# Designing a nanobody against ribosomal RNA small subunit methyltransferase G

The target is ribosomal RNA small subunit methyltransferase G from Mycoplasmatota.

Target sequence: MYKRLVQEFFPKLDFENLEKYVNLIEFSNKNFNLTAFSGDILWKEGIFESIFTMNFIVGLVNNKENKKLKILDIGAGSGFPSIPFLITNPEIELTISESMQKRCQFLKDVSEKLDLKFNLICKPVQEINPQKFDIITARAVANLEKLEKITKKIHFPKTLLAFIKGPKVFNEVQNCKNCNYKIIKVNNNINKKIFIAFKQVS

Starting nanobody, numbered sequentially along the chain: EVQLVESGGGLVQAGGSLRLSCAASGSISDAVIMGWYRQAPGKQRVVVASIMSGGLTRYSNSVKGRFTISRDNAKNTVYLQMNSLKPEDTAVYYCWLVTRDFRPYWGQGTQVTVSS

Predicted structure:
């Protein structure tokens, strides 16, 4: 179902690269449980929702210039959400911070086998050299309080912090002192609700 | 529910230009991705261009540099500006969109014919 939707809505080359990526995930999953996603759920929750959600996040950046967006994705695991987005939007400048060695090796394999250009930093985000990103995002990494702490050194003016969350985000905001995140609902699907907790650094 | 109606097709000489419009019956501000297919006689539909809610655009290699997709939320309309047209661009052009509830909608198509 979702594989066909992706095939119908993206240029043939984009779909072929997404399919190669899915095949790499499914192959690696057989060898070492890289992700819980498989089959149609991988196309829905890994591919389609990643592209869709990253589009919402980009729309939160009030950027009217045709400039190359610098995006940091923290703890991407198998590459969600940023690899599907990069495949369909190759003009972005992507950096991935991933501290788990098996996941980092998988991401190296993705870069090589798809000839996909991104900066891969195999360390925790706290250990990277501070630099300005237009967008800092994470999916399924930590609660908002932790994310606030580990990204503190890269909070530059106009940087958008945008974290992908489920319904627990409303509790996380209450428990996060001095966080001041706004919350927007990404989808209307009653079975799975996706939210973005975001703020722009002043 | 969204209804999509394409217009602006027709007959044009090679090297010429056309602008396709796709009017939506509802707000396109809720669309997460919109775009255009084309289908040439006897062939399968292929994606031509797409524009995402964040403003990012994608083009098939055969039209890159010649076609421009855009959207006007105030007019509930998606456009395809087609320049430097070639006979190979002859097809029925369909617009489509997907809303935030992941529901796709398609138009009825408009014929573009490029004579040599």
């Amino acid at each position: 179902m979702y594989k066909r939707l992706v095939q119908e809505f993206f240029p043939k080359l984009d779909f072929e690269n997404l399919e190669k990526y899915v095949n790499l995930i499914e192959f690696s999953n057989k060898n070492f449980n890289l992700t819980a996603f498989s089959g149609d759920i991988l196309w829905k929750e890994g591919i389609f929702e990643s592209i869709f959600t990253m589009n919402f996040i980009v729309g939160l950046v009030n950027n009217k210039e045709n400039k190359k967006l610098k995006i940091l994705d923290i703890g991407a695991g198998s590459g969600f959400p940023s690899i599907p987005f990069l495949i369909t939007n190759p003009e972005i400048e992507l950096t991935i911070s991933e501290s788990m060695q098996k996941r980092c090796q998988f991401l190296k394999d993705v870069s090589e086998k798809l000839d996909l250009k991104f900066n891969l930093i195999c360390k925790p985000v706290q250990e990277i050299n501070p630099q300005k990103f237009d967008i800092i995002t994470a999916r399924a990494v930590a609660n908002l309080e932790k994310l606030e702490k580990i990204t503190k050194k890269i909070h530059f003016p106009k940087t958008l912090l945008a974290f992908i969350k489920g319904p627990k985000v409303f509790n996380e905001v209450q428990n996060c002192k001095n966080c001041n995140y706004k919350i927007i609902k990404v989808n209307n699907n009653i079975n799975k609700k996706i939210f973005i907790a975001f703020k722009q650094v002043s | 529910e969204v209804q999509l109606v394409e217009s602006g097709g027709g007959l044009v000489q090679a090297g010429g230009s056309l602008r396709l419009s796709c009017a939506a019956s509802g707000s396109i501000s809720d669309a997460v991705i919109m775009g255009w297919y084309r289908q040439a006689p006897g062939k399968q539909r292929v994606v031509v261009a797409s524009i995402m809610s964040g403003g990012l655009t994608r083009y098939s290699n055969s039209v890159k540099g010649r076609f421009t997709i855009s959207r006007d939320n105030a007019k509930n309309t998606v456009y395809l500006q087609m320049n430097s047209l070639k006979p190979e661009d002859t097809a029925v052009y369909y617009c489509w969109l997907v809303t935030r509830d992941f529901r796709p909608y398609w138009g009825q198509g408009t014929q573009v014919t490029v004579s040599s």

All structures and effects on binding described here are computed predictions, not laboratory measurements.

1. Given p.Met52Leu/p.Gly54Glu, the model expects weaker binding than for the starting design. In the binder's CDR2 loop, Met52 rests against target Asn55 and Asn89, while Gly54 grazes target Asn55, Val58 and Gly59. The mutant cannot be placed reliably on the target, so neither the branched leucine nor the new charge can be singled out. The starting design remains the running best.

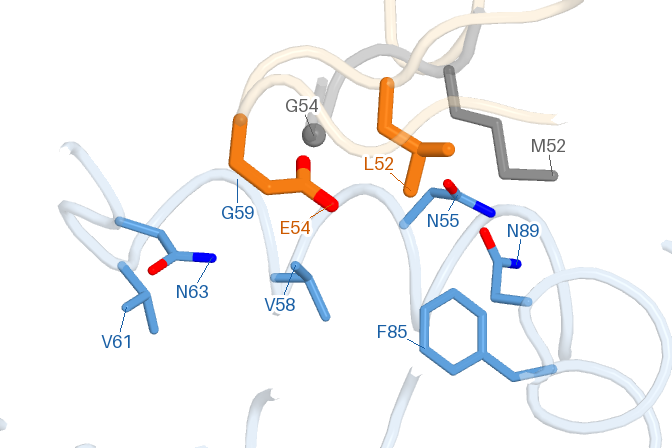
The p.Met52Leu/p.Gly54Glu sites, with old side chains in gray, new ones in orange, and target residues including Asn55, Val58 and Asn89 in blue. The close-ups each come from a single predicted structure, whose polar contacts are dashed; the text counts only contacts that most of the models share.

2. Binding after p.Phe102Gly is predicted to deteriorate. Phe102, in the binder's CDR3, lies against target Phe48, Glu49 and Phe52. Glycine has no side chain to cover this largely aromatic patch of helix, which probably explains why no convincing bound arrangement emerges.

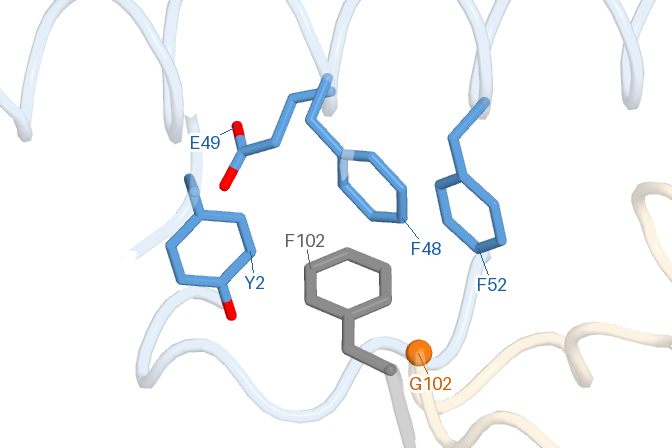
The p.Phe102Gly site with target Tyr2, Phe48, Glu49 and Phe52.

3. According to the structural model, p.Arg58Phe/p.Val98Leu decreases binding. Arg58 in CDR2 forms a salt bridge with target Asp14, hydrogen bonds to the backbone of target Thr88 and leans on target Pro90. Val98 in CDR3 meets target Phe9. Phenylalanine cannot supply arginine's polar interactions, but with paired substitutions and an uncertain complex, the cause stays open.

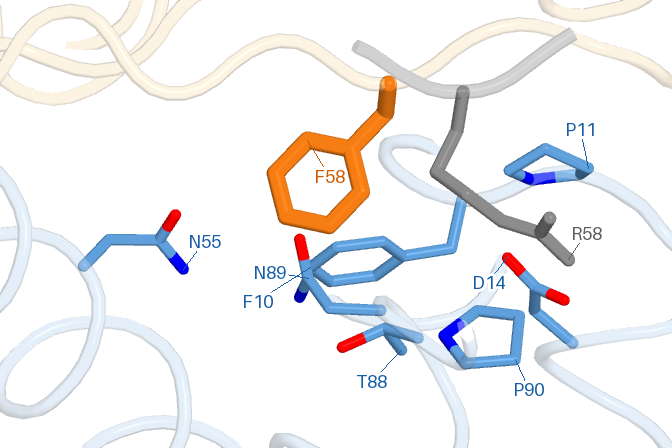
The p.Arg58Phe site with target residues including Asp14, Thr88 and Pro90.

4. Given p.Gly54Val/p.Arg58Ala, the model expects greatly diminished binding. Alanine cannot form the salt bridge to target Asp14, and valine adds bulk where the binder's glycine sits close to the target helix around Val58. Either could matter, and there is no dependable structure of the complex to separate them.

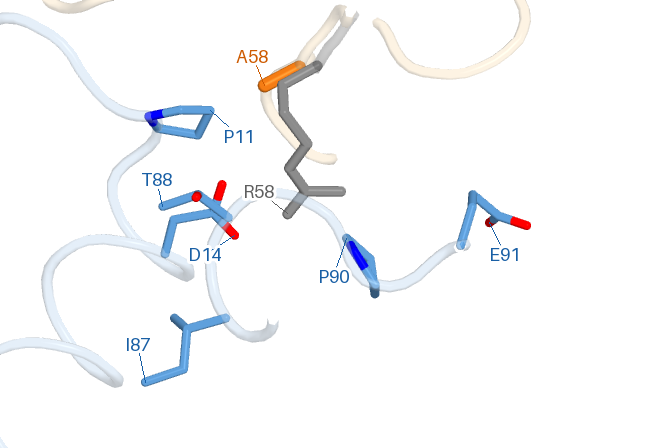
The p.Arg58Ala site with target residues including Pro11, Asp14 and Thr88.

5. Predicted binding after p.Arg100Glu deteriorates. Arg100 in CDR3 lies against target Phe56 and hydrogen bonds to the backbone of Lys185 and Val186 in a target strand. The mutant's placement is uncertain, but glutamate is shorter and cannot donate hydrogen bonds to backbone carbonyls, a plausible reason for the loss.

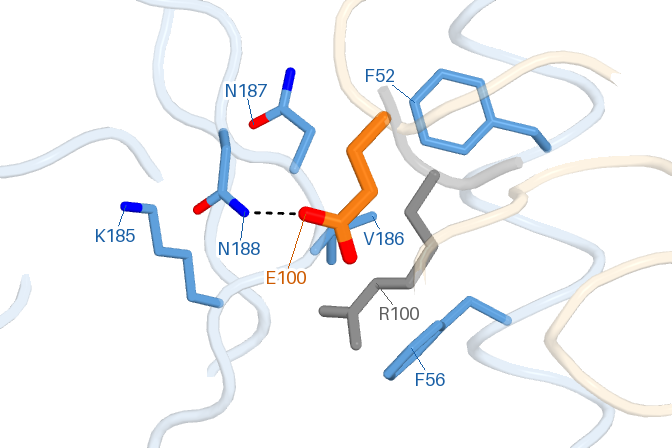
The p.Arg100Glu site with target residues including Phe56, Lys185 and Val186.

6. According to the structural model, p.Leu56Trp leaves binding about the same. Leu56 in CDR2 nestles against target Val58, Phe85 and Asn89. Tryptophan keeps Val58 but trades the others for target Asn66, Lys67 and Leu69. The larger ring seems to relocate contact without improving it, so leucine stays.

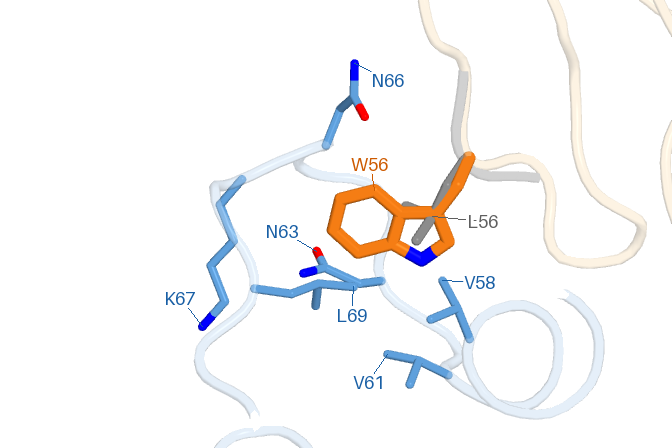
The p.Leu56Trp site, with the old binder laid onto the new pose and target residues including Val58, Asn66, Lys67 and Leu69.

7. Given p.Tyr59Ile, the model expects essentially unaltered binding. Neither side chain at this CDR2 position makes lasting contact with the target. The backbone of binder Gly54 gains a hydrogen bond to target Asn55, but with no evident benefit, and the substitution is not kept.

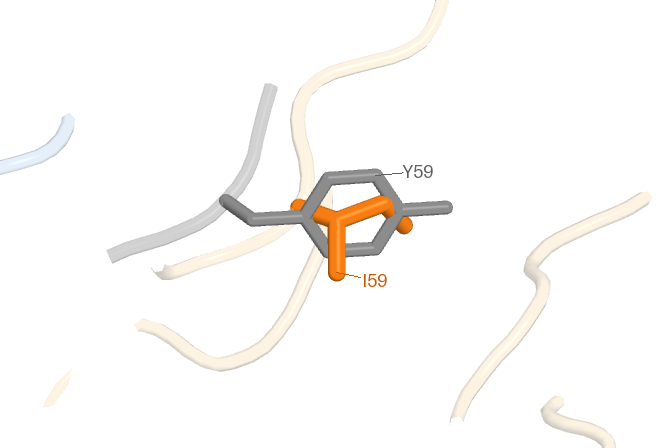
The p.Tyr59Ile site, with no target residue close enough to be drawn.

8. Binding after p.Phe102Trp is predicted to remain comparable. Tryptophan preserves the contacts with target Phe48, Glu49 and Phe52 and also reaches target Asn187. Set beside the glycine result, this suggests that the patch suits an aromatic ring and that phenylalanine is already large enough. The running best is unchanged.

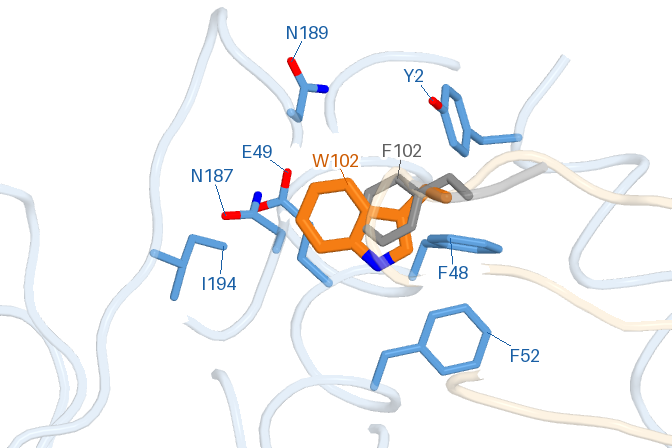
The p.Phe102Trp site with target residues including Phe48, Glu49, Phe52 and Asn187.

9. According to the structural model, p.Tyr59Val has little effect on binding. Valine, like tyrosine and isoleucine, finds no steady partner on the target. Binder Met52 loses touch with target Asn89 at no apparent cost, and the starting design is still the running best.

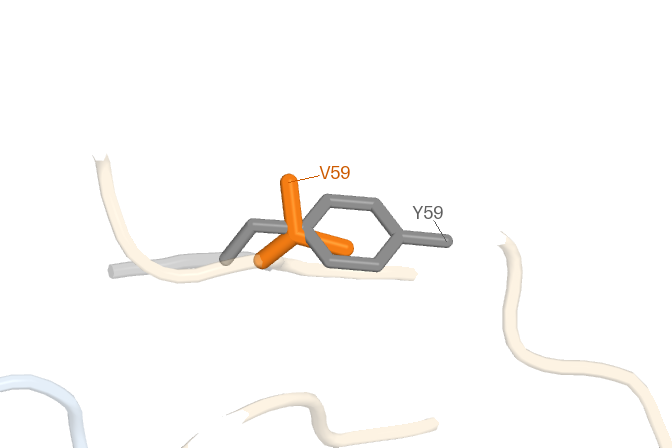
The p.Tyr59Val site, with no target residue near enough to show.

10. Given p.Val32Thr/p.Arg58Ile, the model expects much weaker binding. Val32 in CDR1 touches target Phe52, so threonine would put a hydroxyl beside a nonpolar ring, while isoleucine removes the charge that pairs with target Asp14. Both are plausible penalties, though the mutant yields no trustworthy complex in which to check them.

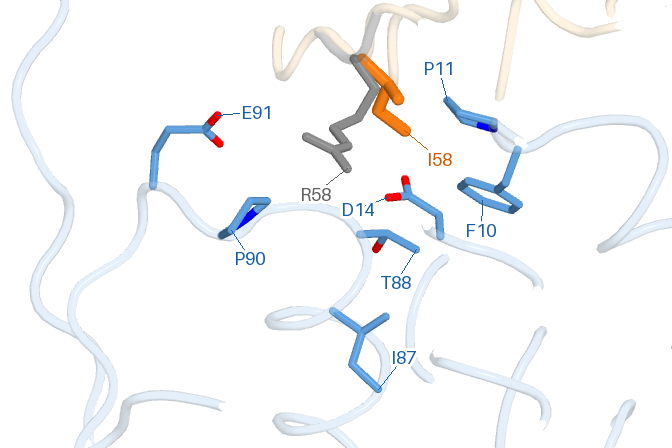
The p.Arg58Ile site, with the mutant laid onto the earlier design's pose and target residues including Asp14, Thr88 and Pro90.

11. Predicted binding after p.Ser53Ile improves. Ser53 in CDR2 only brushes target Asn55 and Phe56, whereas isoleucine settles against both. The added nonpolar surface probably accounts for the gain, even though binder Met52 lets go of target Asn89. This mutant becomes the running best.

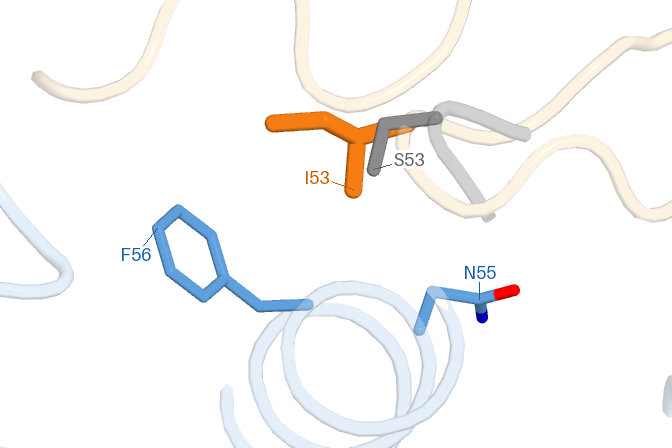
The p.Ser53Ile site with target Asn55 and Phe56.

12. According to the structural model, p.Thr99Gly leaves binding about level with the new running best. Thr99 in CDR3 has no consistent target contact, and glycine merely skims target Phe52. Binder Arg58 also loses its hydrogen bond to the backbone of target Thr88. The running best stays as it is.

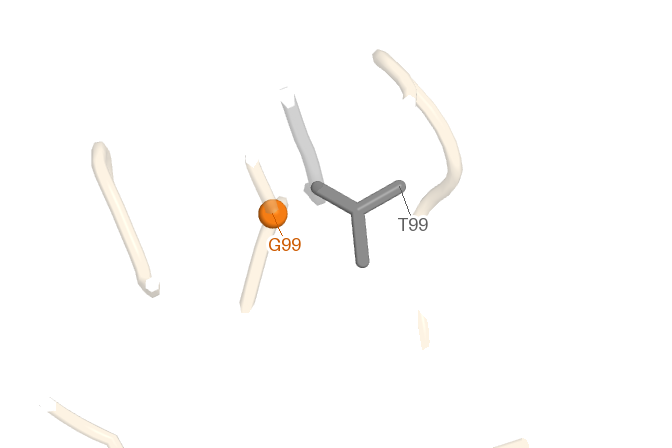
The p.Thr99Gly site, with no target residue within drawing range.

13. Given p.Gly54Arg/p.Phe102Leu, the model expects sharply diminished binding. In the running best, binder Phe102 contacts target Tyr2, Phe48, Glu49 and Phe52, and leucine retains only the phenylalanines. The new arginine rests on target Gly59, while binder Leu56 loses target Asn89. Thinner coverage of the aromatic patch may be responsible, but so may the bulk and charge added to CDR2.

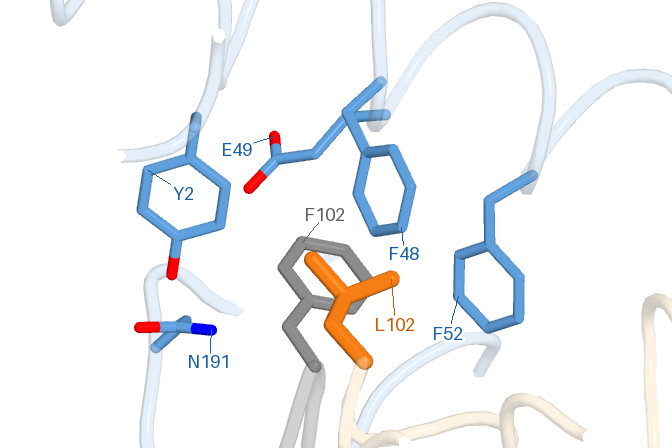
The p.Phe102Leu site with target residues including Tyr2, Phe48, Glu49 and Phe52.

14. Binding after p.Ile33Met/p.Thr99Gly is predicted to improve greatly. Ile33 in CDR1 touches target Phe10, while the longer, flexible methionine spans target Phe10 and Phe52. Binder Gly99 again just skims Phe52. Elsewhere, binder Val32 gains target Asn55 and binder Leu56 gains target Leu69, but binder Ile53 loses its packing against target Asn55 and Phe56, and binder Arg58 its hydrogen bond to target Thr88. Since p.Thr99Gly alone changes little on the same background, methionine is the likely driver, perhaps helped by the glycine. Both substitutions join the running best.

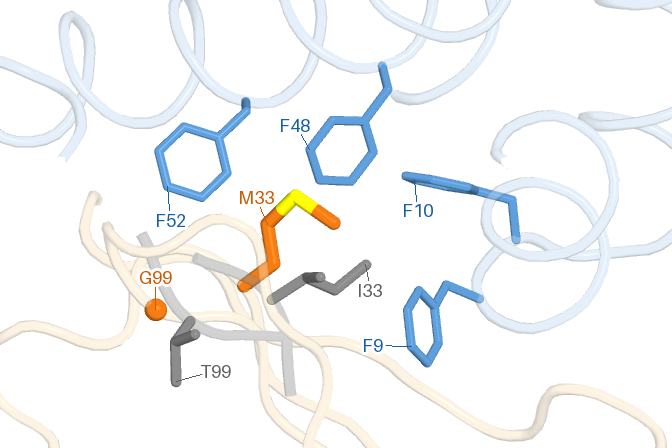
The p.Ile33Met/p.Thr99Gly sites with target Phe9, Phe10, Phe48 and Phe52.

15. According to the structural model, p.Met52Ala increases binding. Alanine keeps methionine's contact with target Asn55, which binder Met33 now reaches too. Binder Arg100 gains packing against target Ile184 and a backbone-to-backbone hydrogen bond with target Asn187, giving up its bonds to target Val186 and Asn188. Binder Leu56 loses target Leu69. The smaller side chain may leave room for Met33 to settle, though the contacts do not establish this. The substitution is kept.

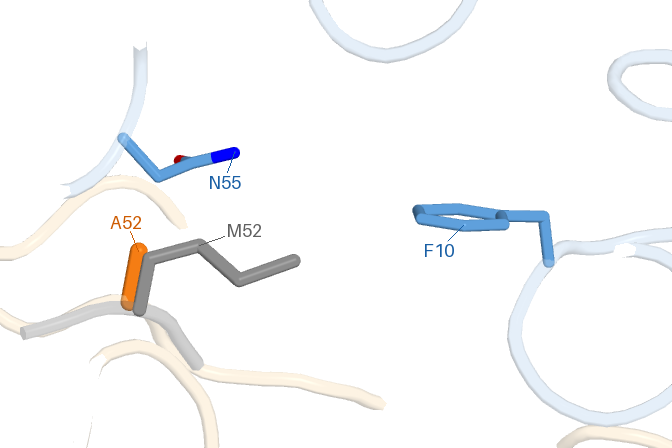
The p.Met52Ala site with target Phe10 and Asn55.

The best design overall is mutant 15, which carries p.Ile33Met/p.Met52Ala/p.Ser53Ile/p.Thr99Gly. It is predicted to bind far better than the starting nanobody, with a confidently modelled interface.

Final sequence: EVQLVESGGGLVQAGGSLRLSCAASGSISDAVMMGWYRQAPGKQRVVVASIAIGGLTRYSNSVKGRFTISRDNAKNTVYLQMNSLKPEDTAVYYCWLVGRDFRPYWGQGTQVTVSS

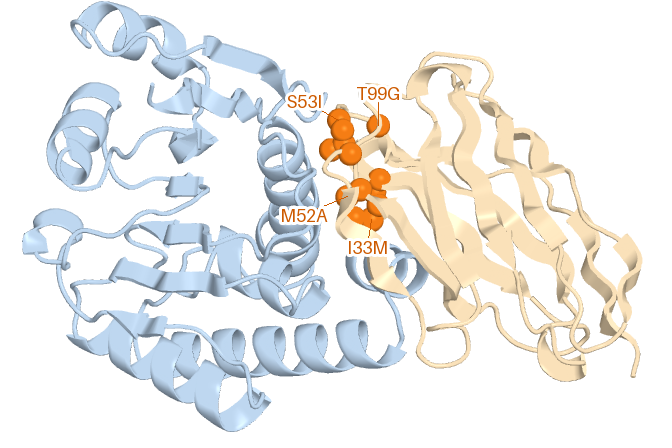
The final complex, with the target in pale blue, the binder in pale orange and the side chains that differ from the start as orange spheres.

What does this target want from a binder? The predictions favor nonpolar cover for its phenylalanines. Binder Val47, Trp96, Val98 and Pro104 gather around target Phe9, and binder Val32 meets target Phe52 and Phe56. A long, flexible side chain at binder position 33 bridges target Phe10 and Phe52, while an aromatic ring at position 102 covers target Phe48 and Phe52. In CDR2, the predictions favor a small residue at 52, at least alongside Met33, and isoleucine at 53, although its initial packing does not persist.

Around that core, the predictions favor keeping binder Arg100 against the target strand at Ile184 to Val186, and binder Arg58 paired with target Asp14. They argue against stripping the ring from binder position 102 or putting glutamate at 100. Replacing binder Gly54 or Arg58 also looks risky, though neither is ever changed alone. Larger rings at binder positions 56 and 102, and isoleucine or valine at 59, bring no predicted gain.